# Nanobody recognition of co-chaperonin GroES

Target, co-chaperonin GroES: MSREKKLKITPLGSRVLVEPETAKEEDGKMTDSGIYIPQSGDKEKPERGMVIAVGLGEYDDGELVPMRVKPGDKVMFSRYGYDEVKIDGKEYFIIKEENILAVIK

Starting nanobody, numbered sequentially rather than by an antibody scheme: EVQLVESGGGLVQPGGSLRLSCAASGFTFSDYFMSWVRQAPGKGLEWIGRIAPGSWTDYNPSLKSLVTISRDNSKNTLYLQMNSLRAEDTATYYCAKDDPGVVSNDPLDAIDYWGQGTTVTVSS

Computed backbone of the complex, before any changes:
Amino acid sequence: MSREKKLKITPLGSRVLVEPETAKEEDGKMTDSGIYIPQSGDKEKPERGMVIAVGLGEYDDGELVPMRVKPGDKVMFSRYGYDEVKIDGKEYFIIKEENILAVIK
Amino acid sequence: EVQLVESGGGLVQPGGSLRLSCAASGFTFSDYFMSWVRQAPGKGLEWIGRIAPGSWTDYNPSLKSLVTISRDNSKNTLYLQMNSLRAEDTATYYCAKDDPGVVSNDPLDAIDYWGQGTTVTVSS
């Protein structure tokens, strides 16, 4: 019962806090006649999520290289190189910017 | 200082529609998630939904069919469109600013600043 219910997370360096998109795991379509039209069988789909917070960036020769993503961006990322944070049973990811594949507009 | 000022509340007939506005100042509006929250008389707070800086929305499932949240970042204004209003939608409606980086299962926990609220009364 007395679980961590709320946490303020401030990513360091080029790290990004991502709330993973709730996937519609069964995203195939059903026709009006009840025929199931499955989605692609691709098992290595990139993860999707929403940026909650970003770090300040990384320094290169004393110069700050600013982040290319910002809070509110919808992003795609791979499962490599992330750390998982669970708050009250819900997963969040901390990911270096270099492991974010794309911003979805 | 952060200020959020709601407007557009009032009396509306059942089945009617109403659009609320929230004028924001004291922060860079376009950088933040914004939320709408309501409180019916004698009831607790009910989170309606939020909108991302890029206009991506996330709604309370029980209200999703009744509401549309939008924003105009050039005018620092948040909007709530409500349709097919019923007496049970009578409440004070609050504009709210989310605190970046707060993670919680309760979306109300992410809110750091609240407006004063605007009252909507749905009555025949």
């Amino acid at each position: 019962m007395s679980r961590e219910k709320k946490l303020k997370i401030t990513p360091l360096g080029s790290r990004v806090l991502v709330e993973p998109e709730t996937a519609k795991e069964e995203d195939g379509k059903m026709t009006d006649s009840g025929i199931y039209i499955p989605q692609s069988g691709d098992k290595e789909k990139p993860e999707r999520g929403m940026v909650i917070a970003v770090g300040l960036g990384e320094y290169d020769d004393g110069e700050l290289v600013p982040m290319r993503v910002k809070p509110g961006d919808k992003v795609m990322f791979s499962r490599y190189g992330y750390d998982e944070v669970k708050i009250d049973g819900k997963e969040y990811f901390i990911i270096k910017e270099e492991n974010i594949l794309a911003v979805i507009k | 200082e952060v200020q959020l000022v709601e407007s557009g509340g009032g009396l509306v007939q059942p089945g009617g529609s109403l659009r609320l506005s929230c004028a924001a100042s004291g922060f860079t509006f376009s950088d933040y998630f914004m939320s709408w929250v309501r409180q019916a008389p004698g009831k607790g707070l009910e989170w309606i939904g939020r909108i991302a800086p890029g206009s991506w929305t996330d709604y309370n499932p029980s209200l999703k069919s009744l509401v549309t949240i939008s924003r105009d970042n050039s005018k620092n204004t948040l909007y709530l469109q409500m349709n097919s209003l019923r007496a049970e939608d009578t409440a004070t409606y609050y504009c709210a600013k989310d605190d970046p980086g707060v993670v919680s299962n309760d979306p109300l926990d992410a809110i750091d600043y609240w407006g004063q609220g605007t009252t909507v009364t749905v009555s025949s």

All structures here were computed rather than measured, so every effect on binding is a prediction.

## The CDR3 backbone and target L7 to I9

The first variant combined P53->L with V103->A and was a far poorer predicted binder than the starting design, which remained the reference. Binder P53 in CDR2 had rested against target G72. In CDR3, V103 had made a main-chain hydrogen bond with target L7 while nestling among L7, I9, I87 and Y92. The variant could not be placed reliably on the target, so the effects of the larger leucine and the smaller alanine could not be told apart.

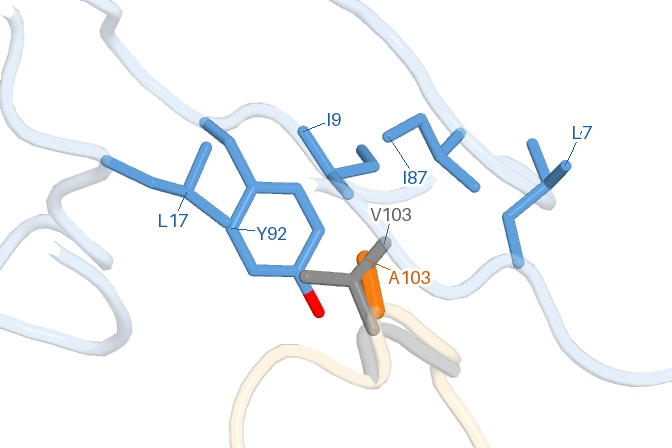
Binder V103->A, with the old side chain in gray, the new one in orange and target L7, I9, L17, I87 and Y92 in blue. Dashes in these pictures mark polar contacts in a single prediction; the discussion ignores those that don't recur across predictions.

Pairing G101->E with V103->A was predicted to diminish binding. Binder G101 had been hydrogen-bonded to target I9, backbone to backbone, and such a close approach may leave little room for glutamate. No dependable model of the new complex emerged to test that idea, and the reference stayed.

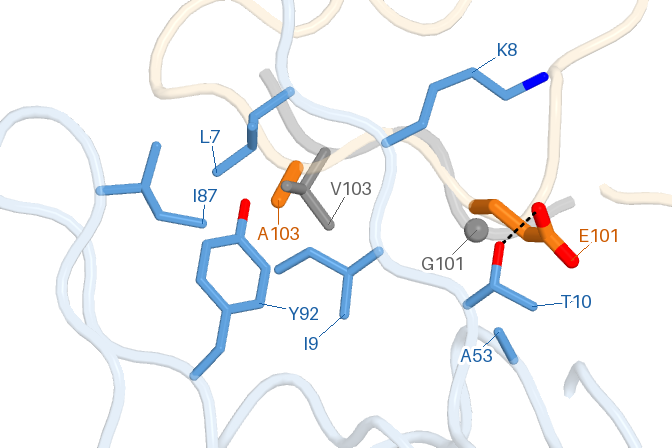
Binder V103->A and G101->E, with target residues including L7, K8, I9 and Y92.

With D99->Q and V103->T, computed binding went down sharply. Glutamine removed the charge behind the salt bridge from binder D99 to target K8, while threonine introduced a hydroxyl where valine had met a largely nonpolar patch. Either could have been costly, but the variant's binding position was uncertain.

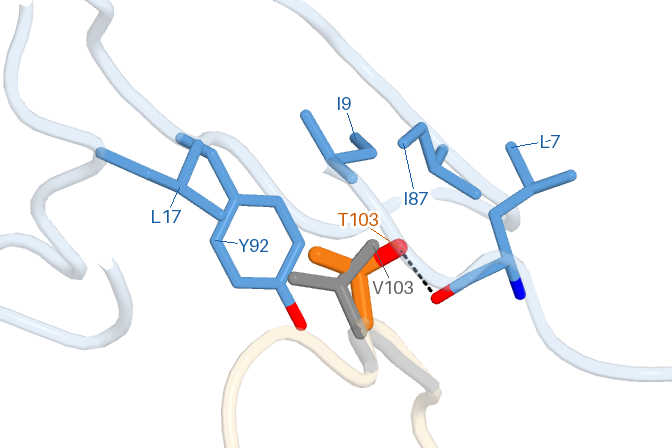
Binder V103->T beside target L7, I9, L17, I87 and Y92.

The combination of P100->T, V102->I and V103->A was predicted to boost binding and became the reference. Binder position 100 traded a backbone hydrogen bond to target K8 for contact with A53, and binder I102 lay against target K6 and K8 as valine had. Binder A103 kept the main-chain bond to target L7 and the contact with Y92, but no longer reached I9 or I87. Elsewhere, binder A52 gained contact with target G72. Alanine at 103 was thus acceptable in this company, although no single mutation could be credited with the gain.

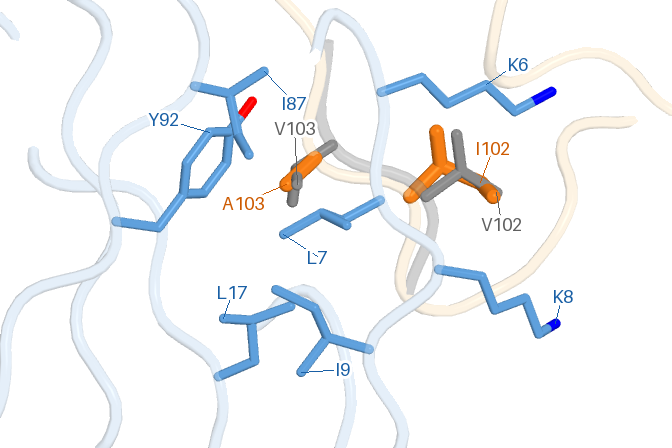
Binder V103->A and V102->I, with target residues including K6, L7, K8 and Y92.

## CDR3 near target E19 and Y92

Adding D98->E and P107->R gave a better predicted binder, and both mutations were carried forward. Neither original residue had a steady contact with the target, nor did the new E98. Binder R107, however, formed a salt bridge with target E19, already the partner of binder R50. That pairing was the likelier source of the gain, even though it brought the arginine close to the like charge of target K90.

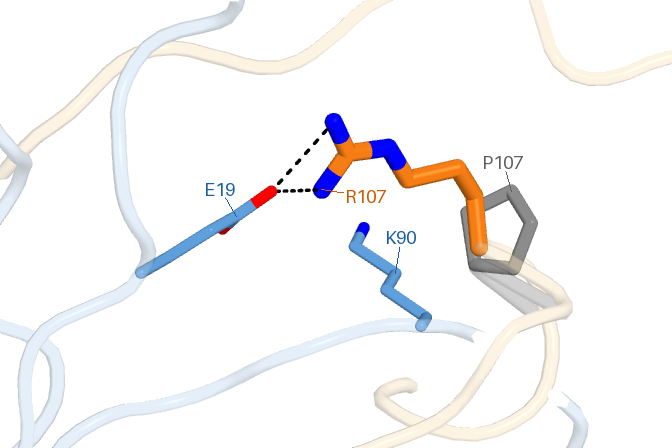
Binder P107->R with target E19 and K90.

Together, A103->V, S104->P and R107->Y were predicted to be severely damaging. Valine recovered contact with target I9 and I87, but proline lost the hydrogen bonds that binder S104 had made to the target K5 backbone and to Y92, as might be expected of a residue with neither a hydroxyl nor a backbone NH. Tyrosine found no steady partner in place of target E19. Binder R50 also lost its bridge to E19, and binder N105 its bond to the target D88 backbone. New contacts at binder W56, T100 and G101 evidently did not compensate.

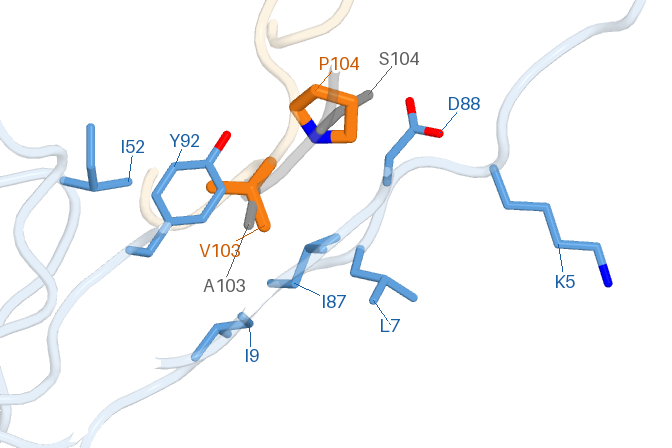
Binder A103->V and S104->P, with target residues including K5, I9, I87 and Y92.

## The target M50 surface and the K6 and K8 side chains

Computed binding fell steeply with W56->A and G101->W. Binder W56 had covered target M50 and K74, a span that alanine could hardly match, and G101 had been bonded to the backbone of target I9. Lost surface at one site and crowding at the other were both plausible, but the model settled on no trustworthy arrangement.

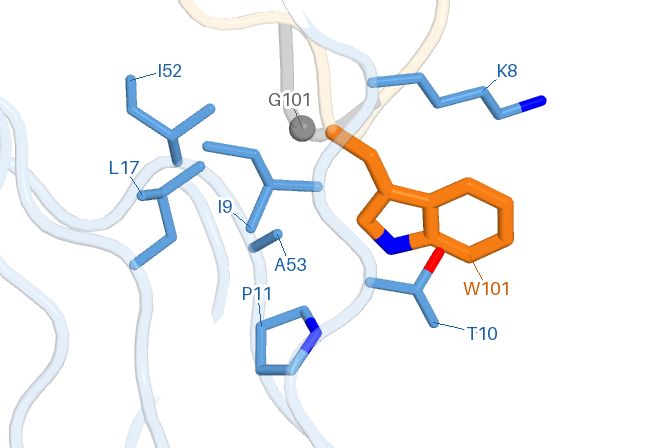
Binder G101->W, with target residues including I9, P11, I52 and A53.

The variant carrying F33->N and I102->P was a much poorer predicted binder. In CDR1, F33 had touched target M50, P71 and G72, a largely nonpolar surface probably less suited to asparagine. Binder I102 had leaned on target K6 and K8, and proline there might have distorted the backbone pairing on either side. Both explanations remained tentative because the complex could not be modeled with confidence.

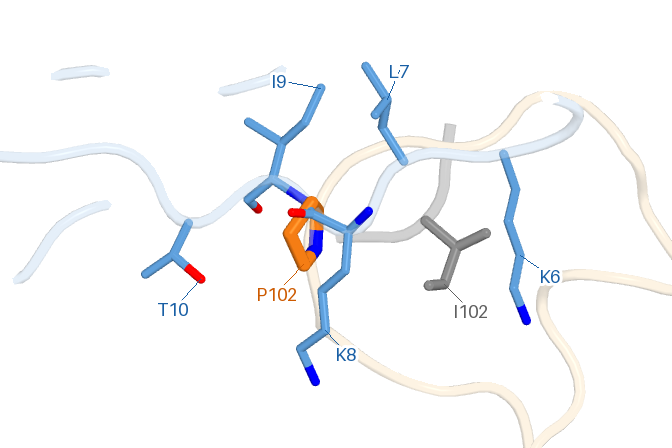
Binder I102->P, with the variant laid onto the earlier design's pose beside target K6 to T10.

F33->V with D99->Y was predicted to diminish binding greatly. The smaller valine retained target M50 but no longer reached P71 or G72. Tyrosine gave up the salt bridge to target K8 and only grazed K6. Binder P53 also lost contact with target P71, and new backbone hydrogen bonds at binder T100 and G101 apparently could not offset these losses.

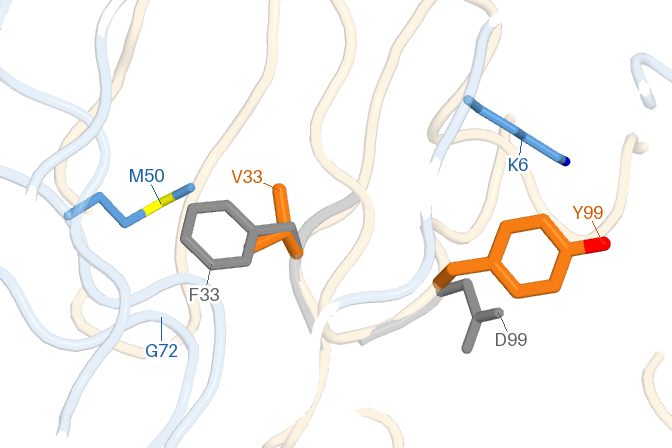
Binder F33->V and D99->Y, with the old binder laid onto the new pose beside target K6, M50 and G72.

P53->A and D99->N were predicted to be tolerated, leaving computed binding about level and the reference unchanged. Alanine only brushed target P71 and G72, against which proline had rested, and asparagine lost the salt bridge to target K8. Binder D109 also lost its backbone bond to target K6. In exchange, binder W56 gained packing and a hydrogen bond with target I104, and the binder T100 backbone bonded to target K8. The D99 salt bridge was therefore dispensable here, perhaps because these gains balanced it.

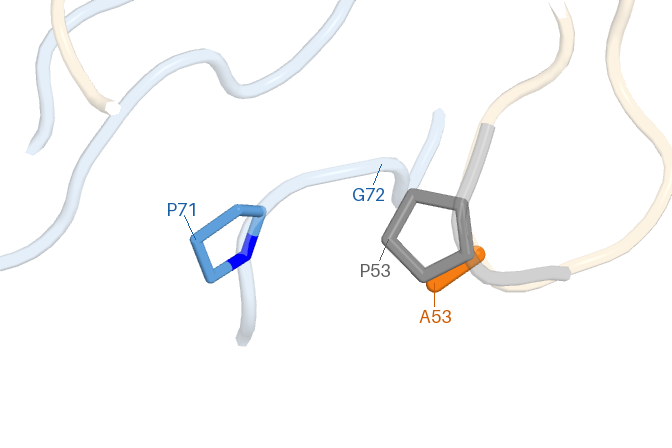
Binder P53->A opposite target P71 and G72.

Introducing I102->Y, R107->K and D109->N sent computed binding far down. In the reference, binder I102 and D109 both touched target K6, while R107 paired with target E19. Tyrosine added bulk, asparagine removed a negative charge near the target's lysines, and lysine kept arginine's charge without its reach or hydrogen-bonding geometry. With no reliable structure for the variant, the cause stayed unresolved.

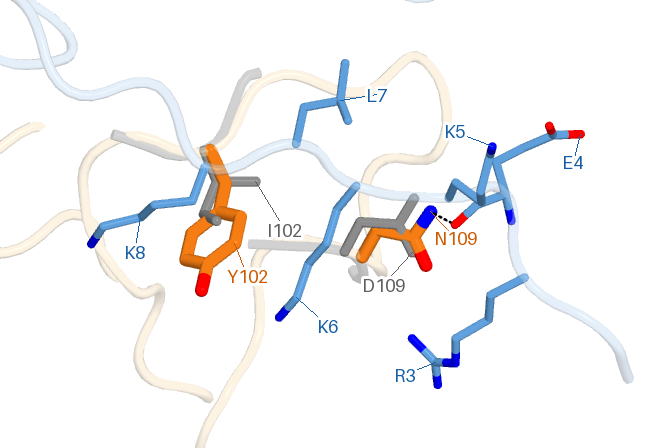
Binder I102->Y and D109->N alongside target R3 to K8.

## Around target P71 and I52

S55->T together with T100->F was predicted to be advantageous, and this variant became the reference. Binder position 55 had no lasting target contact before or after. At position 100, threonine had touched target A53, whereas phenylalanine lay against target P71. Aromatic rings often pack well on proline, which made this a plausible source of the gain, though it was not tested alone. Binder W56 also extended its contacts to target I104.

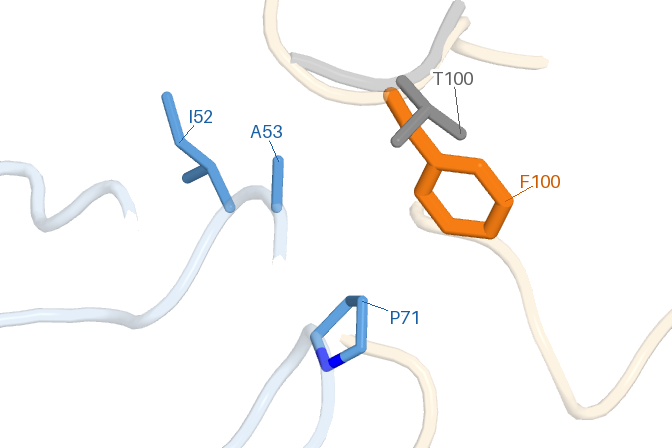
Binder T100->F with target I52, A53 and P71.

A far poorer predicted binder resulted from P53->V, D99->S and G101->E. The mutations altered the contact with target P71 and G72, removed the charge facing target K8, and added a side chain where binder G101 now bonded to the backbones of both target I9 and I52. The new binding geometry was uncertain. Since positions 53 and 99 had accepted other replacements, suspicion fell mainly on the glutamate.

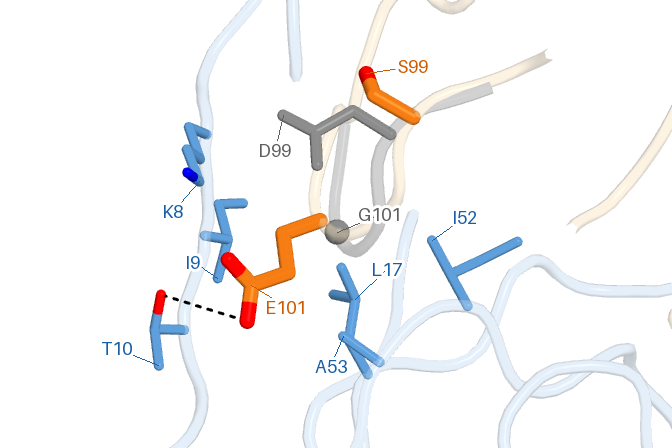
Binder G101->E and D99->S, with target residues including K8, I9 and I52.

Restoring two starting residues through F100->P and I102->V was predicted to be highly damaging. Proline lost the contact with target P71 and scarcely met K8, while valine held target K6 but no longer K8. Contacts also thinned in CDR2, where A52, P53 and W56 lost target M50, G72 and I104, respectively. The larger CDR3 side chains may thus have helped to seat the neighboring loop.

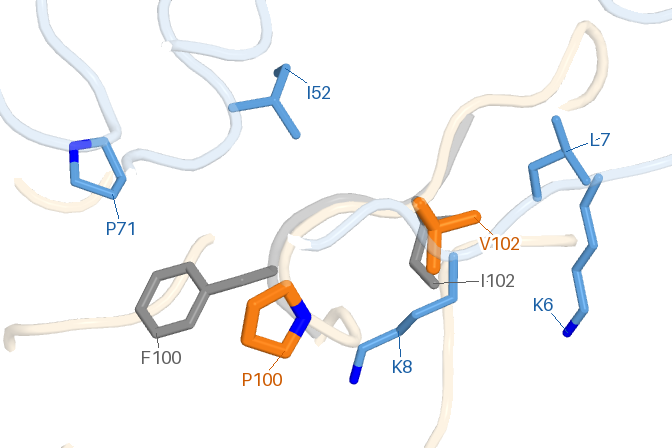
Binder I102->V and F100->P with target K6, L7, K8, I52 and P71.

## The polar stretch of CDR3 and the CDR2 face

Computed binding dropped markedly with S104->R and R107->K. Binder S104 had hydrogen-bonded to the target K5 backbone and to Y92 while touching K6, so arginine would have put a long, positive side chain beside target lysines. Lysine at 107 may also have paired less well with target E19. Neither inference could be checked, as the variant had no well-defined placement.

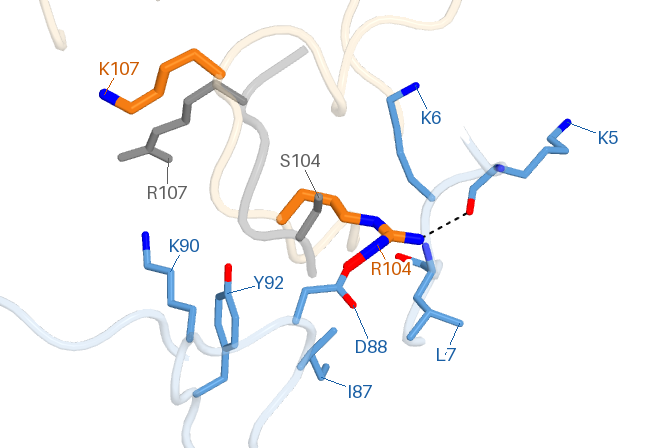
Binder S104->R and R107->K, with target residues including K5, K6, K90 and Y92.

P53->Q combined with F100->P was predicted to diminish binding substantially. Glutamine stayed against target P71 and added hydrogen bonds to the P71 and G72 backbone, while the new proline exchanged packing on target P71 for a backbone bond to K8. Binder W56, however, lost target I104 and K105. As in the earlier F100->P variant, removal of the ring coincided with reduced W56 contact, suggesting that the added hydrogen bonds were worth less than the lost packing.

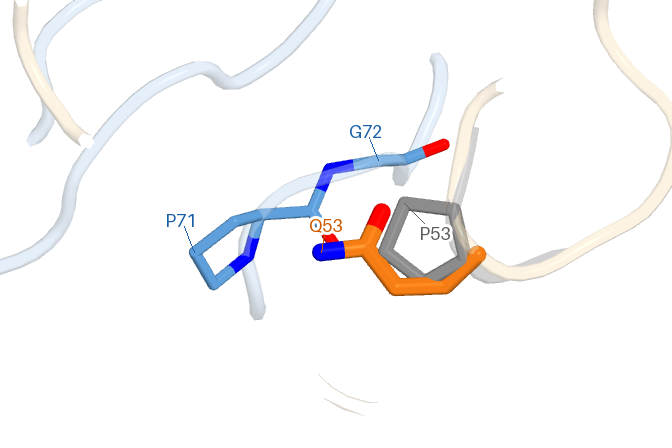
Binder P53->Q next to target P71 and G72.

The set F33->L, P53->D and A103->D made a much poorer predicted binder, with no credible model of its complex. Leucine replaced a ring that had spanned target M50, I52, P71 and G72. The aspartates put charges where binder P53 had met target P71 and G72 and where binder A103 had met target Y92. Stripping water from those charges would probably have been costly.

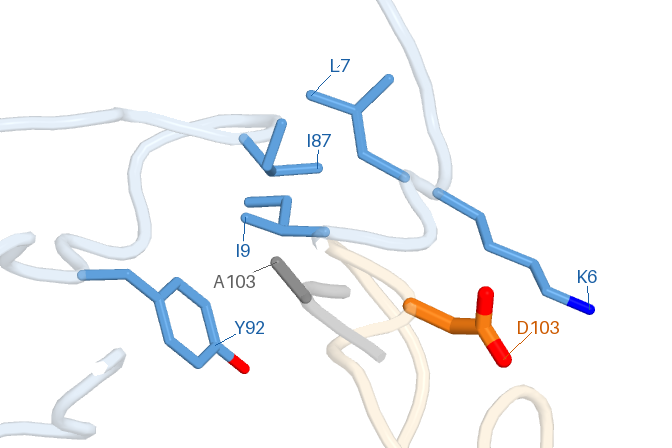
Binder A103->D, with the variant laid onto the earlier design's pose near target K6, L7, I9, I87 and Y92.

G101->Y, S104->Y and N105->D were jointly predicted to be very damaging. The tyrosines replaced small residues that had bonded directly to the target backbone. Binder N105 had touched target D88 and K90 and bonded to the D88 backbone, whereas aspartate lacks a side-chain donor and could repel D88. Crowding and repulsion were only inferences, since the variant's position on the target remained unclear.

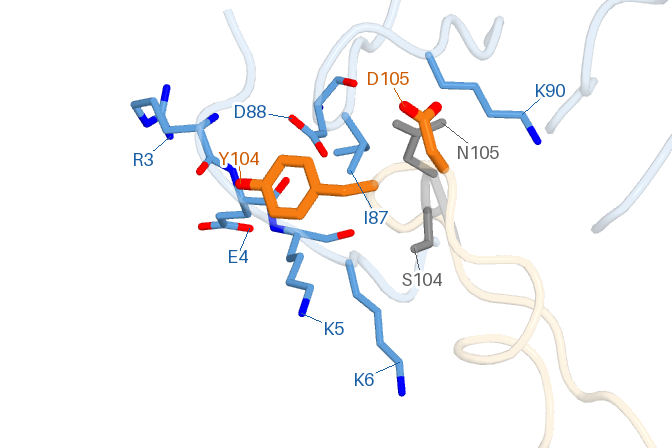
Binder S104->Y and N105->D, with the variant laid onto the earlier design's pose near target residues including K5, K6, D88 and K90.

With R50->N and W56->L, computed binding went down by a wide margin. Asparagine made no steady contact where binder R50 had bridged to target E19. Leucine kept target M50 but lost the K74, I104 and K105 contacts of tryptophan. Binder R107 also lost its bridge to target E19, and binder N105 its packing on target D88, suggesting that the disturbance spread from CDR2 into CDR3.

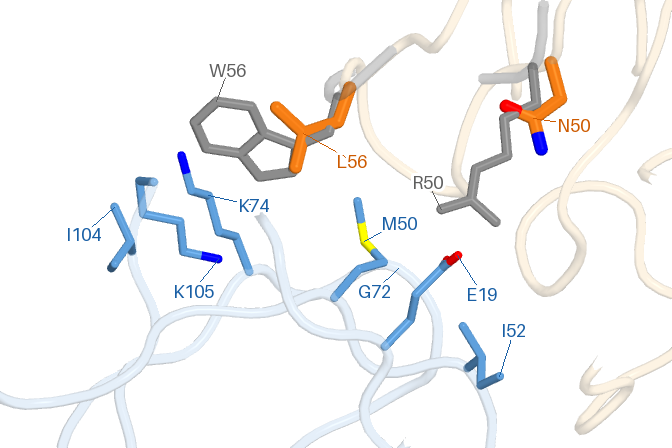
Binder W56->L and R50->N, with target residues including E19, M50, K74, I104 and K105.

## The whole interface

The best design was the reference established by S55->T and T100->F. It was a far better predicted binder than the starting nanobody, and its interface was modeled with confidence. Relative to the start, it carried S55->T, D98->E, P100->F, V102->I, V103->A and P107->R.

Final nanobody: EVQLVESGGGLVQPGGSLRLSCAASGFTFSDYFMSWVRQAPGKGLEWIGRIAPGTWTDYNPSLKSLVTISRDNSKNTLYLQMNSLRAEDTATYYCAKEDFGIASNDRLDAIDYWGQGTTVTVSS

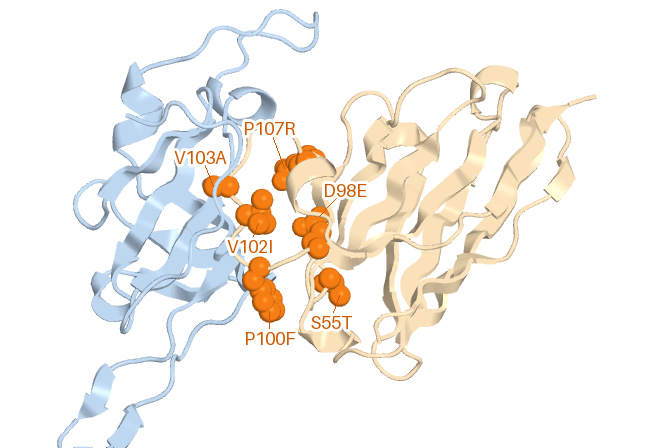
The final complex, with GroES in pale blue, the nanobody in pale orange and side chains that differ from the start as orange spheres.

The predictions favored a CDR3 whose backbone paired with the target's, through binder G101 to target I9 and I52 and through binder A103 to target L7. Around that pairing they favored isoleucine at 102 against target K6 and K8, and the compact hydrogen-bonding residues S104 and N105 facing the backbone of target K5 and D88. They also favored aromatic side chains at binder 33, 56 and 100 over the surface around target M50 and P71, and arginines at 50 and 107 paired with target E19. Binder positions 53 and 99 allowed some latitude, accepting alanine and asparagine together.

The predictions disfavored variants that put large residues at 101 or 104, proline at 102 or 104, or polar side chains at 103, as well as those that shrank the aromatic residues or replaced either arginine, even with lysine at 107. Because every variant carried several mutations, these preferences were inferred from combinations and were not established for any position alone.